Substitutions in a minibinder against a WYL domain-containing protein

The target was a WYL domain-containing protein from Secundilactobacillus.

Target sequence: METTNLLATIKDAYHHNWVIELKLKRQTQVTGMVNTYFSDGHFYLTHEGDIEQFSLADLETVKVLSEKWWQTAAES

Starting minibinder: SKEKEREIRKLKREIGRLIRMIIRSIKQFPKLFKKLIAAIKAGTEEGKKEAEELIIILIGTANKITQFYNRLQELIQELKEVLAQ

Co-folded model of the target and the binder:
């Protein structure tokens, strides 16, 4: 329920290459795979082949969508 | 056999998307390497921290490309099986 749980999910997603959905506190949603993460709470998401930086502080939730990246929301 | 035809089209689309993702990911390496070299040459504490992060990002990008390639091989194998009936 706290930032620690969000970080644990990000770490797992990185190590297992899961596709995740980030829900930001400003109610925007982003889908992608974790490229890397850092202990200060920022991390990088690969999103449609581009790399974008995020912070745990900006997240509301993290949801695991798929263990394989080929299923993106843009294709449904 | 129309169901097979739909499956073949779906597999080809997924393969195409995956190839594009691999190409986009590969194109990130020259950009990241350029930033890494510039960060090292800056000779500052911020440059050193940026270089350390860029190395980790490069490794992460390589890991993603490996996973994309493994999935591509799976899709190609699946397509071959469908085509062989």

All structures and effects on binding described here are computed predictions, plausible but never measured.

The first mutant carried R17E in helix 1 of the binder and was predicted to be tolerated. Arg17 had only grazed the target's Trp69, Trp70 and Thr72, and glutamate sat just as loosely beside Trp70, Gln71 and Thr72. With so little contact, reversing the charge apparently cost nothing. The starting design remained the parent, the best design so far and the basis of the next mutant.

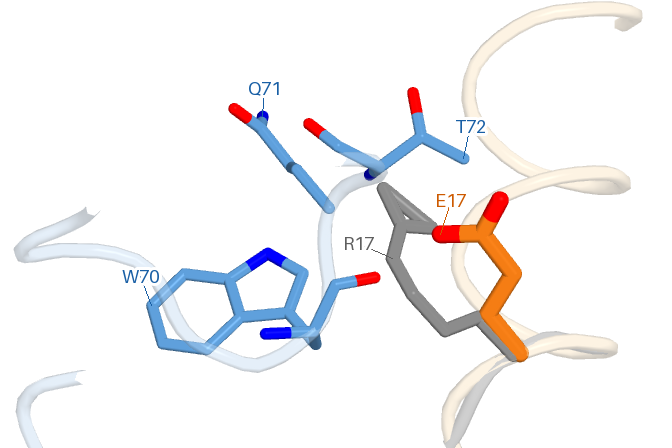
R17E near target Trp70, Gln71 and Thr72 (blue), with the old side chain (gray) overlaid on the pose of the new (orange). Dashes in these pictures mark polar contacts in a single prediction; the text follows the consensus of the predictions, so the two can differ.

L18Y+E53M+I57Q underperformed in silico and was set aside. In the parent, Leu18 of helix 1 rested on target Trp69, while in helix 2 Glu53 met target Phe38 and His42, and Ile57 lay against target Tyr44. The mutant could not be placed reliably. Disturbing several contacts with aromatic rings may explain this, but no single substitution could be blamed.

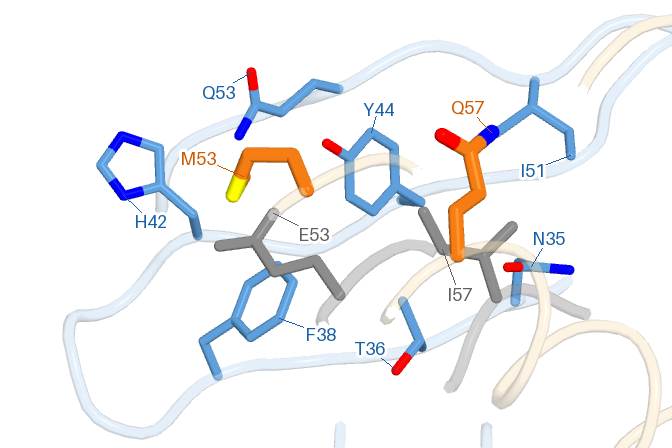
I57Q and E53M with target Phe38, His42 and Tyr44.

I57L left predicted affinity about the same, and the parent was kept. Leucine lay against target Tyr44 as isoleucine had, suggesting that either aliphatic shape suited the ring. Elsewhere, target Trp69 lost contact with binder Met21 and gained it with binder Arg71.

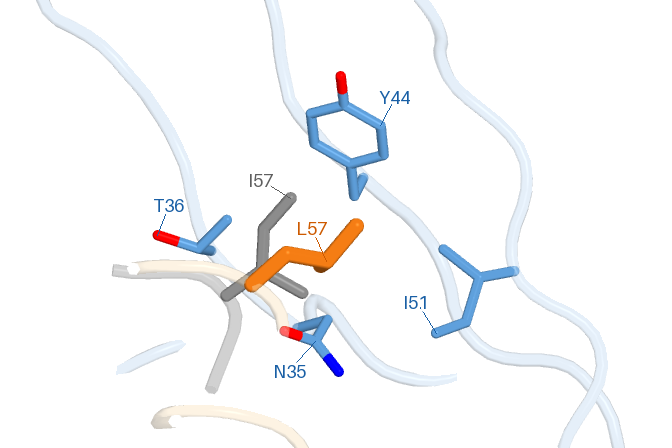
I57L among target Asn35, Thr36, Tyr44 and Ile51.

E53H was expected to enhance affinity and became the parent. Glutamate had leaned on target Phe38 and hydrogen-bonded to His42, whereas histidine both packed against and hydrogen-bonded to target Tyr44. A flat ring with polar nitrogens can satisfy both sides of tyrosine's character, which may account for the gain. Binder Arg17, Leu18 and Ile57 also picked up contacts with target Thr72, Trp70 and Ile51, respectively, although binder Arg24 left target Gly49.

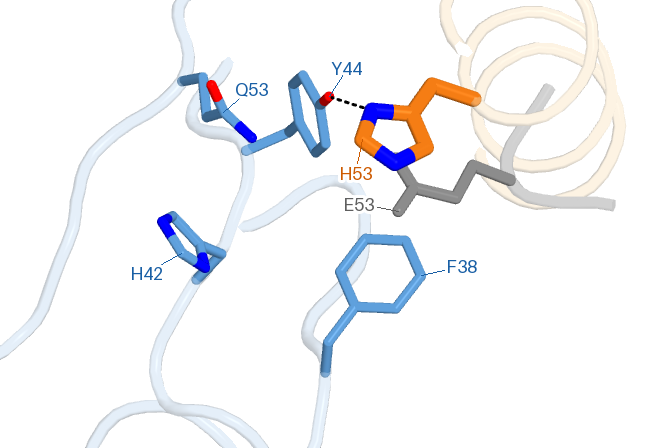
E53H with target Phe38, His42 and Tyr44.

L18F+H53F+G60D was predicted to be severely damaging, and no dependable binding mode emerged. Phenylalanine could not reproduce the hydrogen bond from His53 to target Tyr44, and position 18 grew bulkier beside target Trp69 and Trp70. Gly60 in helix 2 had lain close to target Tyr14 and Asn35, where a charged side chain might lack room. Any of these could have contributed.

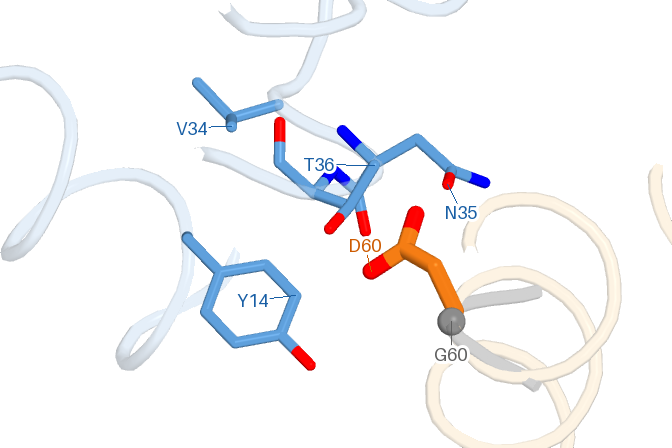
G60D overlaid on the parent's pose, near target Tyr14, Val34, Asn35 and Thr36.

For R17E+Q28N, predicted affinity was far lower, and the binder's placement became uncertain. Gln28 in helix 1 had only brushed target Gly49 and Ile51. Arg17, however, now hydrogen-bonded to the backbone of target Trp70 and Gln71 and lay along Trp70 and Thr72 in the parent. R17E, harmless earlier, probably had more to destroy here: a substitution's effect can depend on its background.

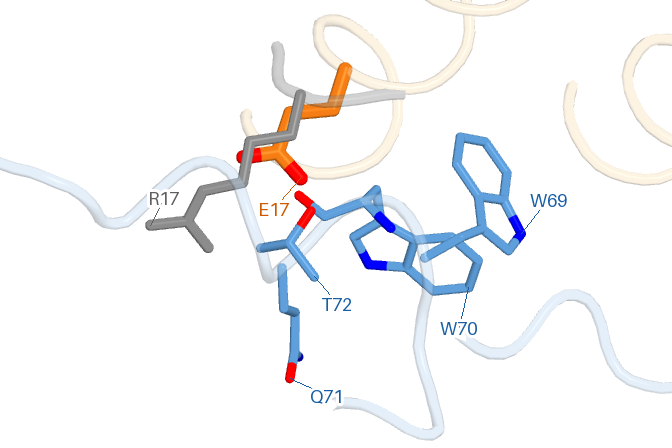
R17E beside target Trp69, Trp70, Gln71 and Thr72.

R17L alone was expected to hurt greatly and gave no trustworthy complex. Leucine offers a nonpolar surface, but it is shorter than arginine and its side chain cannot donate hydrogen bonds to the target backbone. Hydrophobic contact alone seemed insufficient at this position.

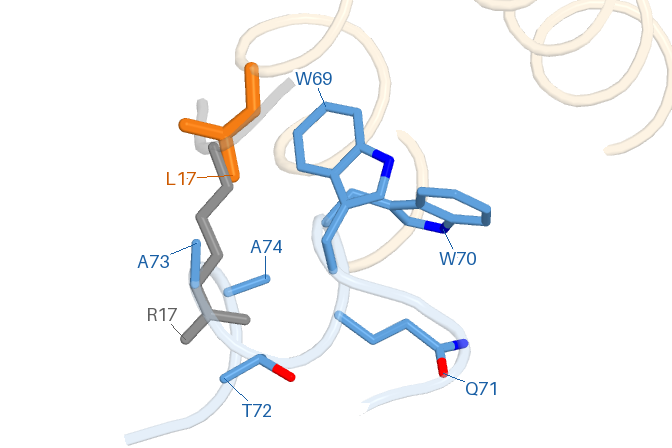
R17L with the target segment from Trp69 to Ala74.

H53L+Q67E underperformed by a wide margin in silico, with no settled position on the target. Leucine removed the ring and hydrogen-bonding group that had engaged target Tyr44. Glutamate put a charge where Gln67, in helix 2, had touched and hydrogen-bonded to target Asn17. The two effects could not be separated.

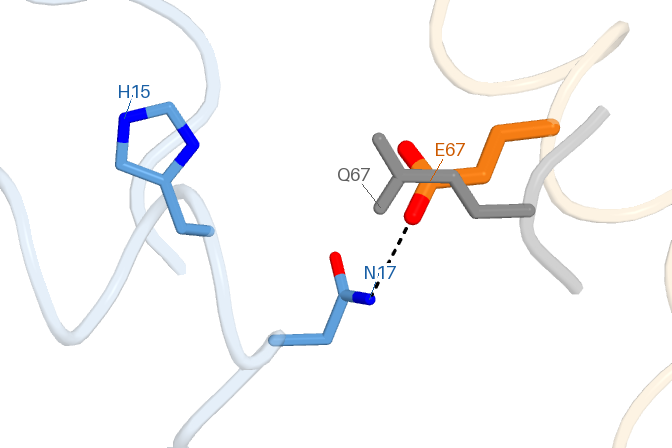
Q67E near target His15 and Asn17.

T61E, in helix 2, was expected to reduce affinity. Glutamate kept threonine's hydrogen bond to target Asn35 and added one to Thr46, and further hydrogen bonds appeared elsewhere. Yet binder His53 shifted its packing from target Tyr44 to Phe38, and binder Phe68 lost target Asn17. These rearrangements, or the cost of stripping water from a carboxylate, may have outweighed the extra bonds.

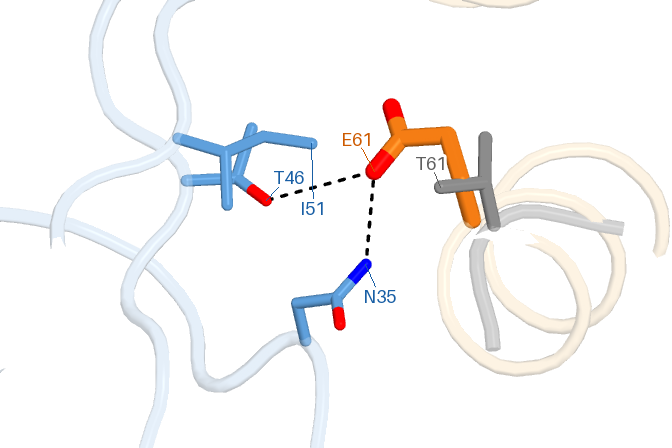
T61E with target Asn35, Thr46 and Ile51.

L18F+Q67E+R71P probably lowered predicted affinity. Phe18 still lay against target Trp69 and Trp70, and Glu67 kept the hydrogen bond to target Asn17, though not the packing. Pro71 gave up arginine's contact with target Trp70 and may have strained helix 2, since proline lacks the backbone NH that a helix uses. Binder Leu32 and His53 also stopped packing against target Ile51 and Tyr44, respectively.

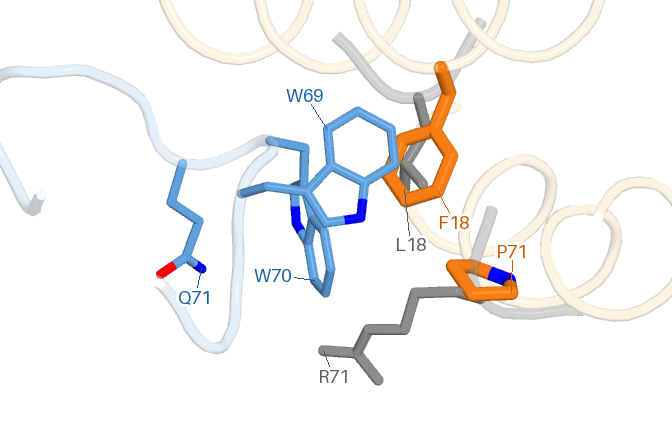
L18F and R71P around target Trp69, Trp70 and Gln71.

R17Q was predicted to be highly damaging, leaving the complex poorly defined. Glutamine can donate hydrogen bonds, but it is neutral and shorter than arginine. Together with R17L, this suggested that the current parent relied on arginine's reach or charged tip to hold the backbone of target Trp70 and Gln71.

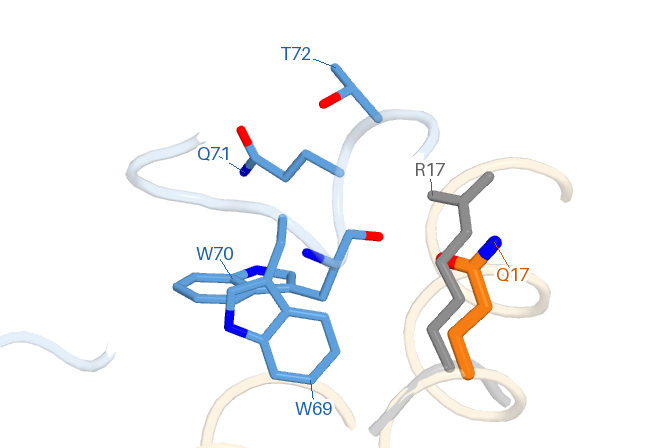
R17Q overlaid on the parent's pose, beside target Trp69 through Thr72.

L32Y+H53R+Q67A outperformed the parent in silico, and all three substitutions were carried forward. Arg53 exchanged histidine's hold on target Tyr44 for packing against Phe38 and a salt bridge with Asp40. Tyr32 in helix 1 touched target Ile51 more lightly than leucine had, and Ala67 gave up the hydrogen bond to target Asn17. The binder also shifted, bringing its Met21, Arg24 and Gln28 against target Glu48, Gly49 and Ile51, while its Glu14 and Arg17 loosened around target Trp70. The salt bridge or the new seating may have helped, but neither was isolated.

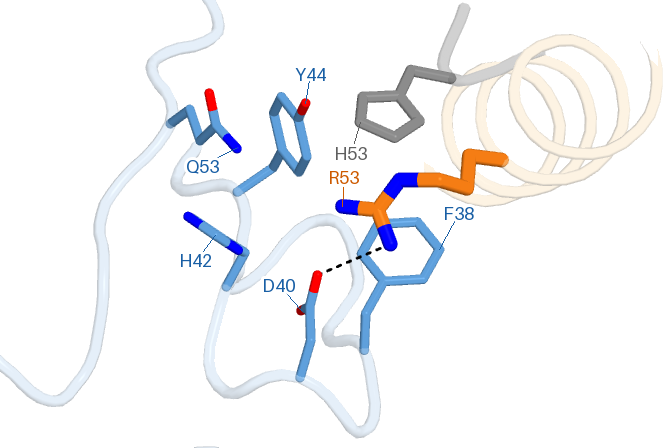
H53R with target Phe38, Asp40, His42 and Tyr44.

S25P+G60Q was expected to reduce affinity sharply, and the mutant found no convincing placement. Ser25 had only skimmed target Gly49, as Gly60 had target Asn35, so little direct contact was at stake. More likely, proline distorted helix 1, glutamine crowded the interface, or both.

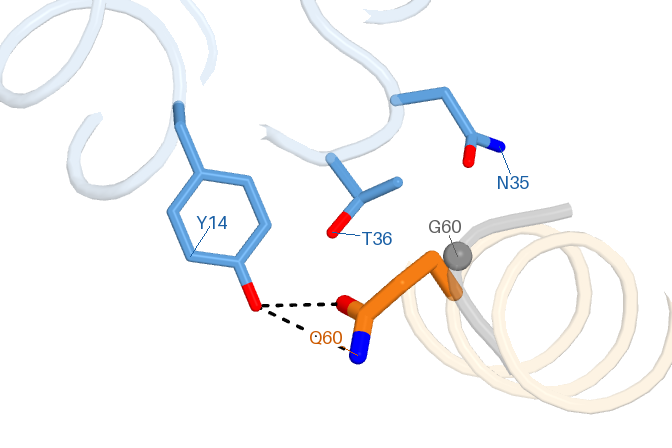
G60Q near target Tyr14, Asn35 and Thr36.

L18A+I56A was predicted to be advantageous and became the parent. Ala18 still reached target Trp69, and Ala56 in helix 2 kept target Phe38 while releasing Thr36. Binder Glu14 returned to target Trp70 and Gln71, hydrogen-bonding to the latter, although binder Met21, Ile57 and Lys64 lost some packing. Smaller side chains may have let the helices settle more comfortably against the target's bulky rings.

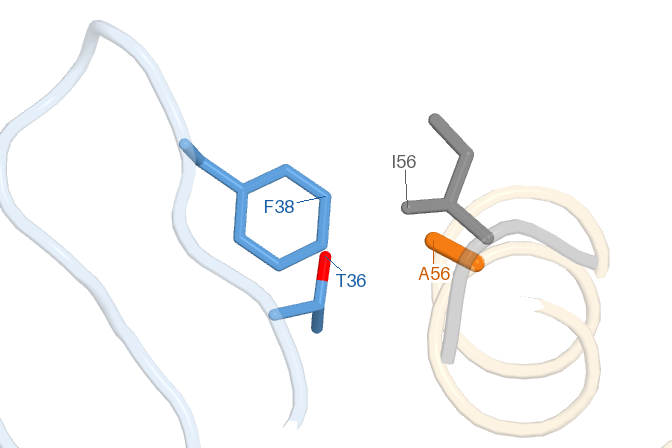
I56A with target Thr36 and Phe38.

With E14V+T61R+F68A, predicted affinity fell steeply. Val14 in helix 1 retained target Trp70 but lost Gln71. The long Arg61 made only glancing contacts in place of threonine's hydrogen bond to target Asn35, and Ala68 in helix 2 kept target Trp69 but no longer reached Met33. Binder Arg17 and Leu75 also came away from target Trp70, so the damage may have been spread over several sites.

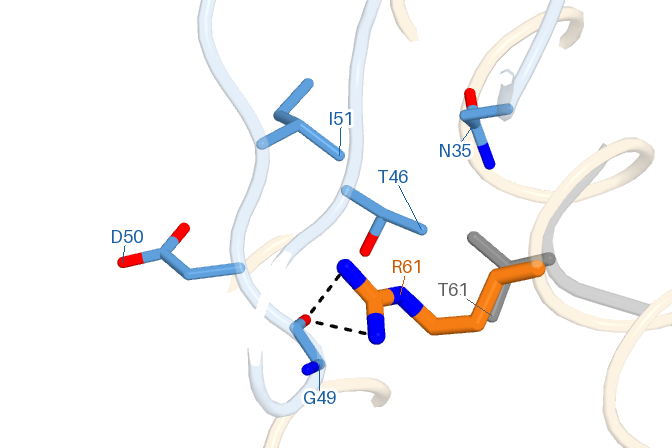
T61R among target Asn35, Thr46, Asp50 and Ile51.

Q28L was expected to help and was carried forward. Glutamine had hydrogen-bonded to the backbone of target Gly49 and touched Ile51, whereas leucine nestled against both Asp50 and Ile51. Binder Tyr32 gained a hydrogen bond to target Asp50, while binder Arg17 lost target Thr72. A nonpolar fit here was apparently worth more than a hydrogen bond that water could replace.

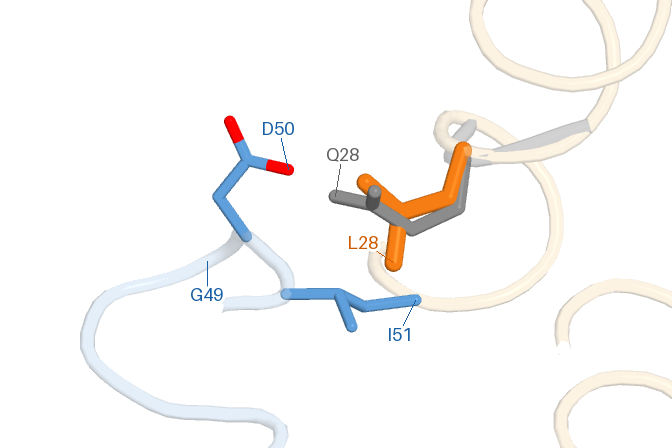
Q28L with target Gly49, Asp50 and Ile51.

E14Q+I26L+A56G was roughly neutral in silico, so the parent stayed. Gln14 kept target Trp70 but lost Gln71, Gly56 retained only a faint touch on target Phe38, and position 26 in helix 1 had no lasting target contact either way. A salt bridge from binder Arg24 to target Glu75 also disappeared. The contacts did not explain why these losses cost so little.

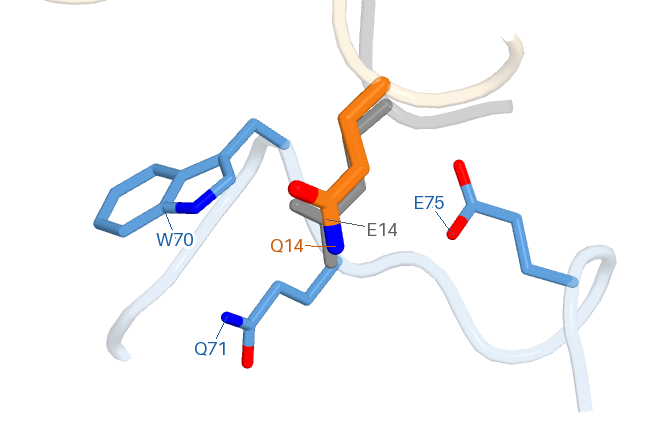
E14Q near target Trp70, Gln71 and Glu75.

R17P was predicted to be damaging. In this parent, Arg17 rested on target Trp70 without its earlier backbone hydrogen bonds. Proline scarcely reached that ring, and binder Arg24 lost its salt bridge to target Glu75. Weaker packing and a distorted helix 1 were both plausible causes.

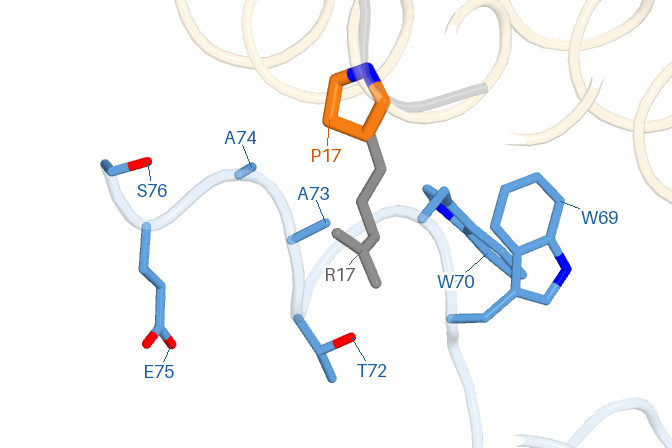
R17P with target Trp69, Trp70 and the segment from Thr72 to Ser76.

The best design was L18A+Q28L+L32Y+H53R+I56A+Q67A, which far outperformed the starting minibinder in silico and had a confidently predicted interface.

Final sequence: SKEKEREIRKLKREIGRAIRMIIRSIKLFPKYFKKLIAAIKAGTEEGKKEAERLIAILIGTANKITAFYNRLQELIQELKEVLAQ

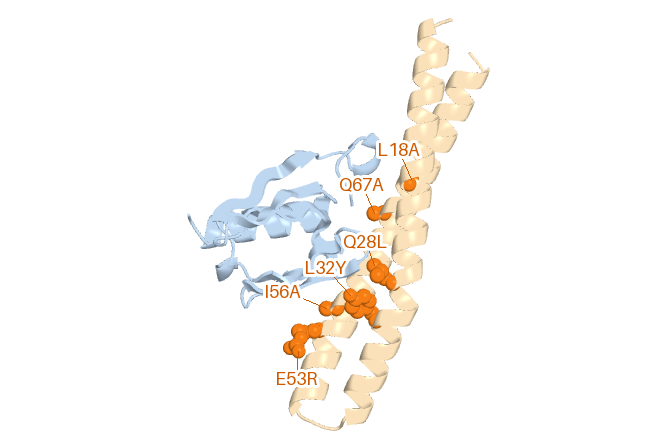
The final complex, with the target in pale blue, the binder in pale orange and side chains that differ from the start as orange spheres.

Overall, the predictions favored a binder that covered target Trp69 and Trp70 with nonpolar surface, including the stems of long charged side chains. Binder Glu14, Arg17, Ala18, Met21, Phe68, Arg71 and Leu75 supplied it, and arginine was the safest residue tried at position 17. Target Asp50 and Ile51 favored leucine over glutamine at binder position 28, supported by a salt bridge from Lys31 and hydrogen bonds from Tyr32.

Along helix 2, the predictions accepted a small residue at 56 against target Phe38, and isoleucine or leucine at 57 against target Tyr44. Polar contacts came from binder Thr61 to target Asn35, binder Asn63 to target Tyr14, and binder Lys64 to target Asn17 and nearby backbone. At binder position 53, histidine outperformed glutamate, and arginine belonged to a better combination still, although it was not among the final design's steady contacts.

The predictions disfavored long charged residues at binder position 61 and replacing Arg17 once it was engaged. Mutants with proline in a helix or a side chain in place of binder Gly60 also fared poorly, though most of those substitutions were tested only alongside others.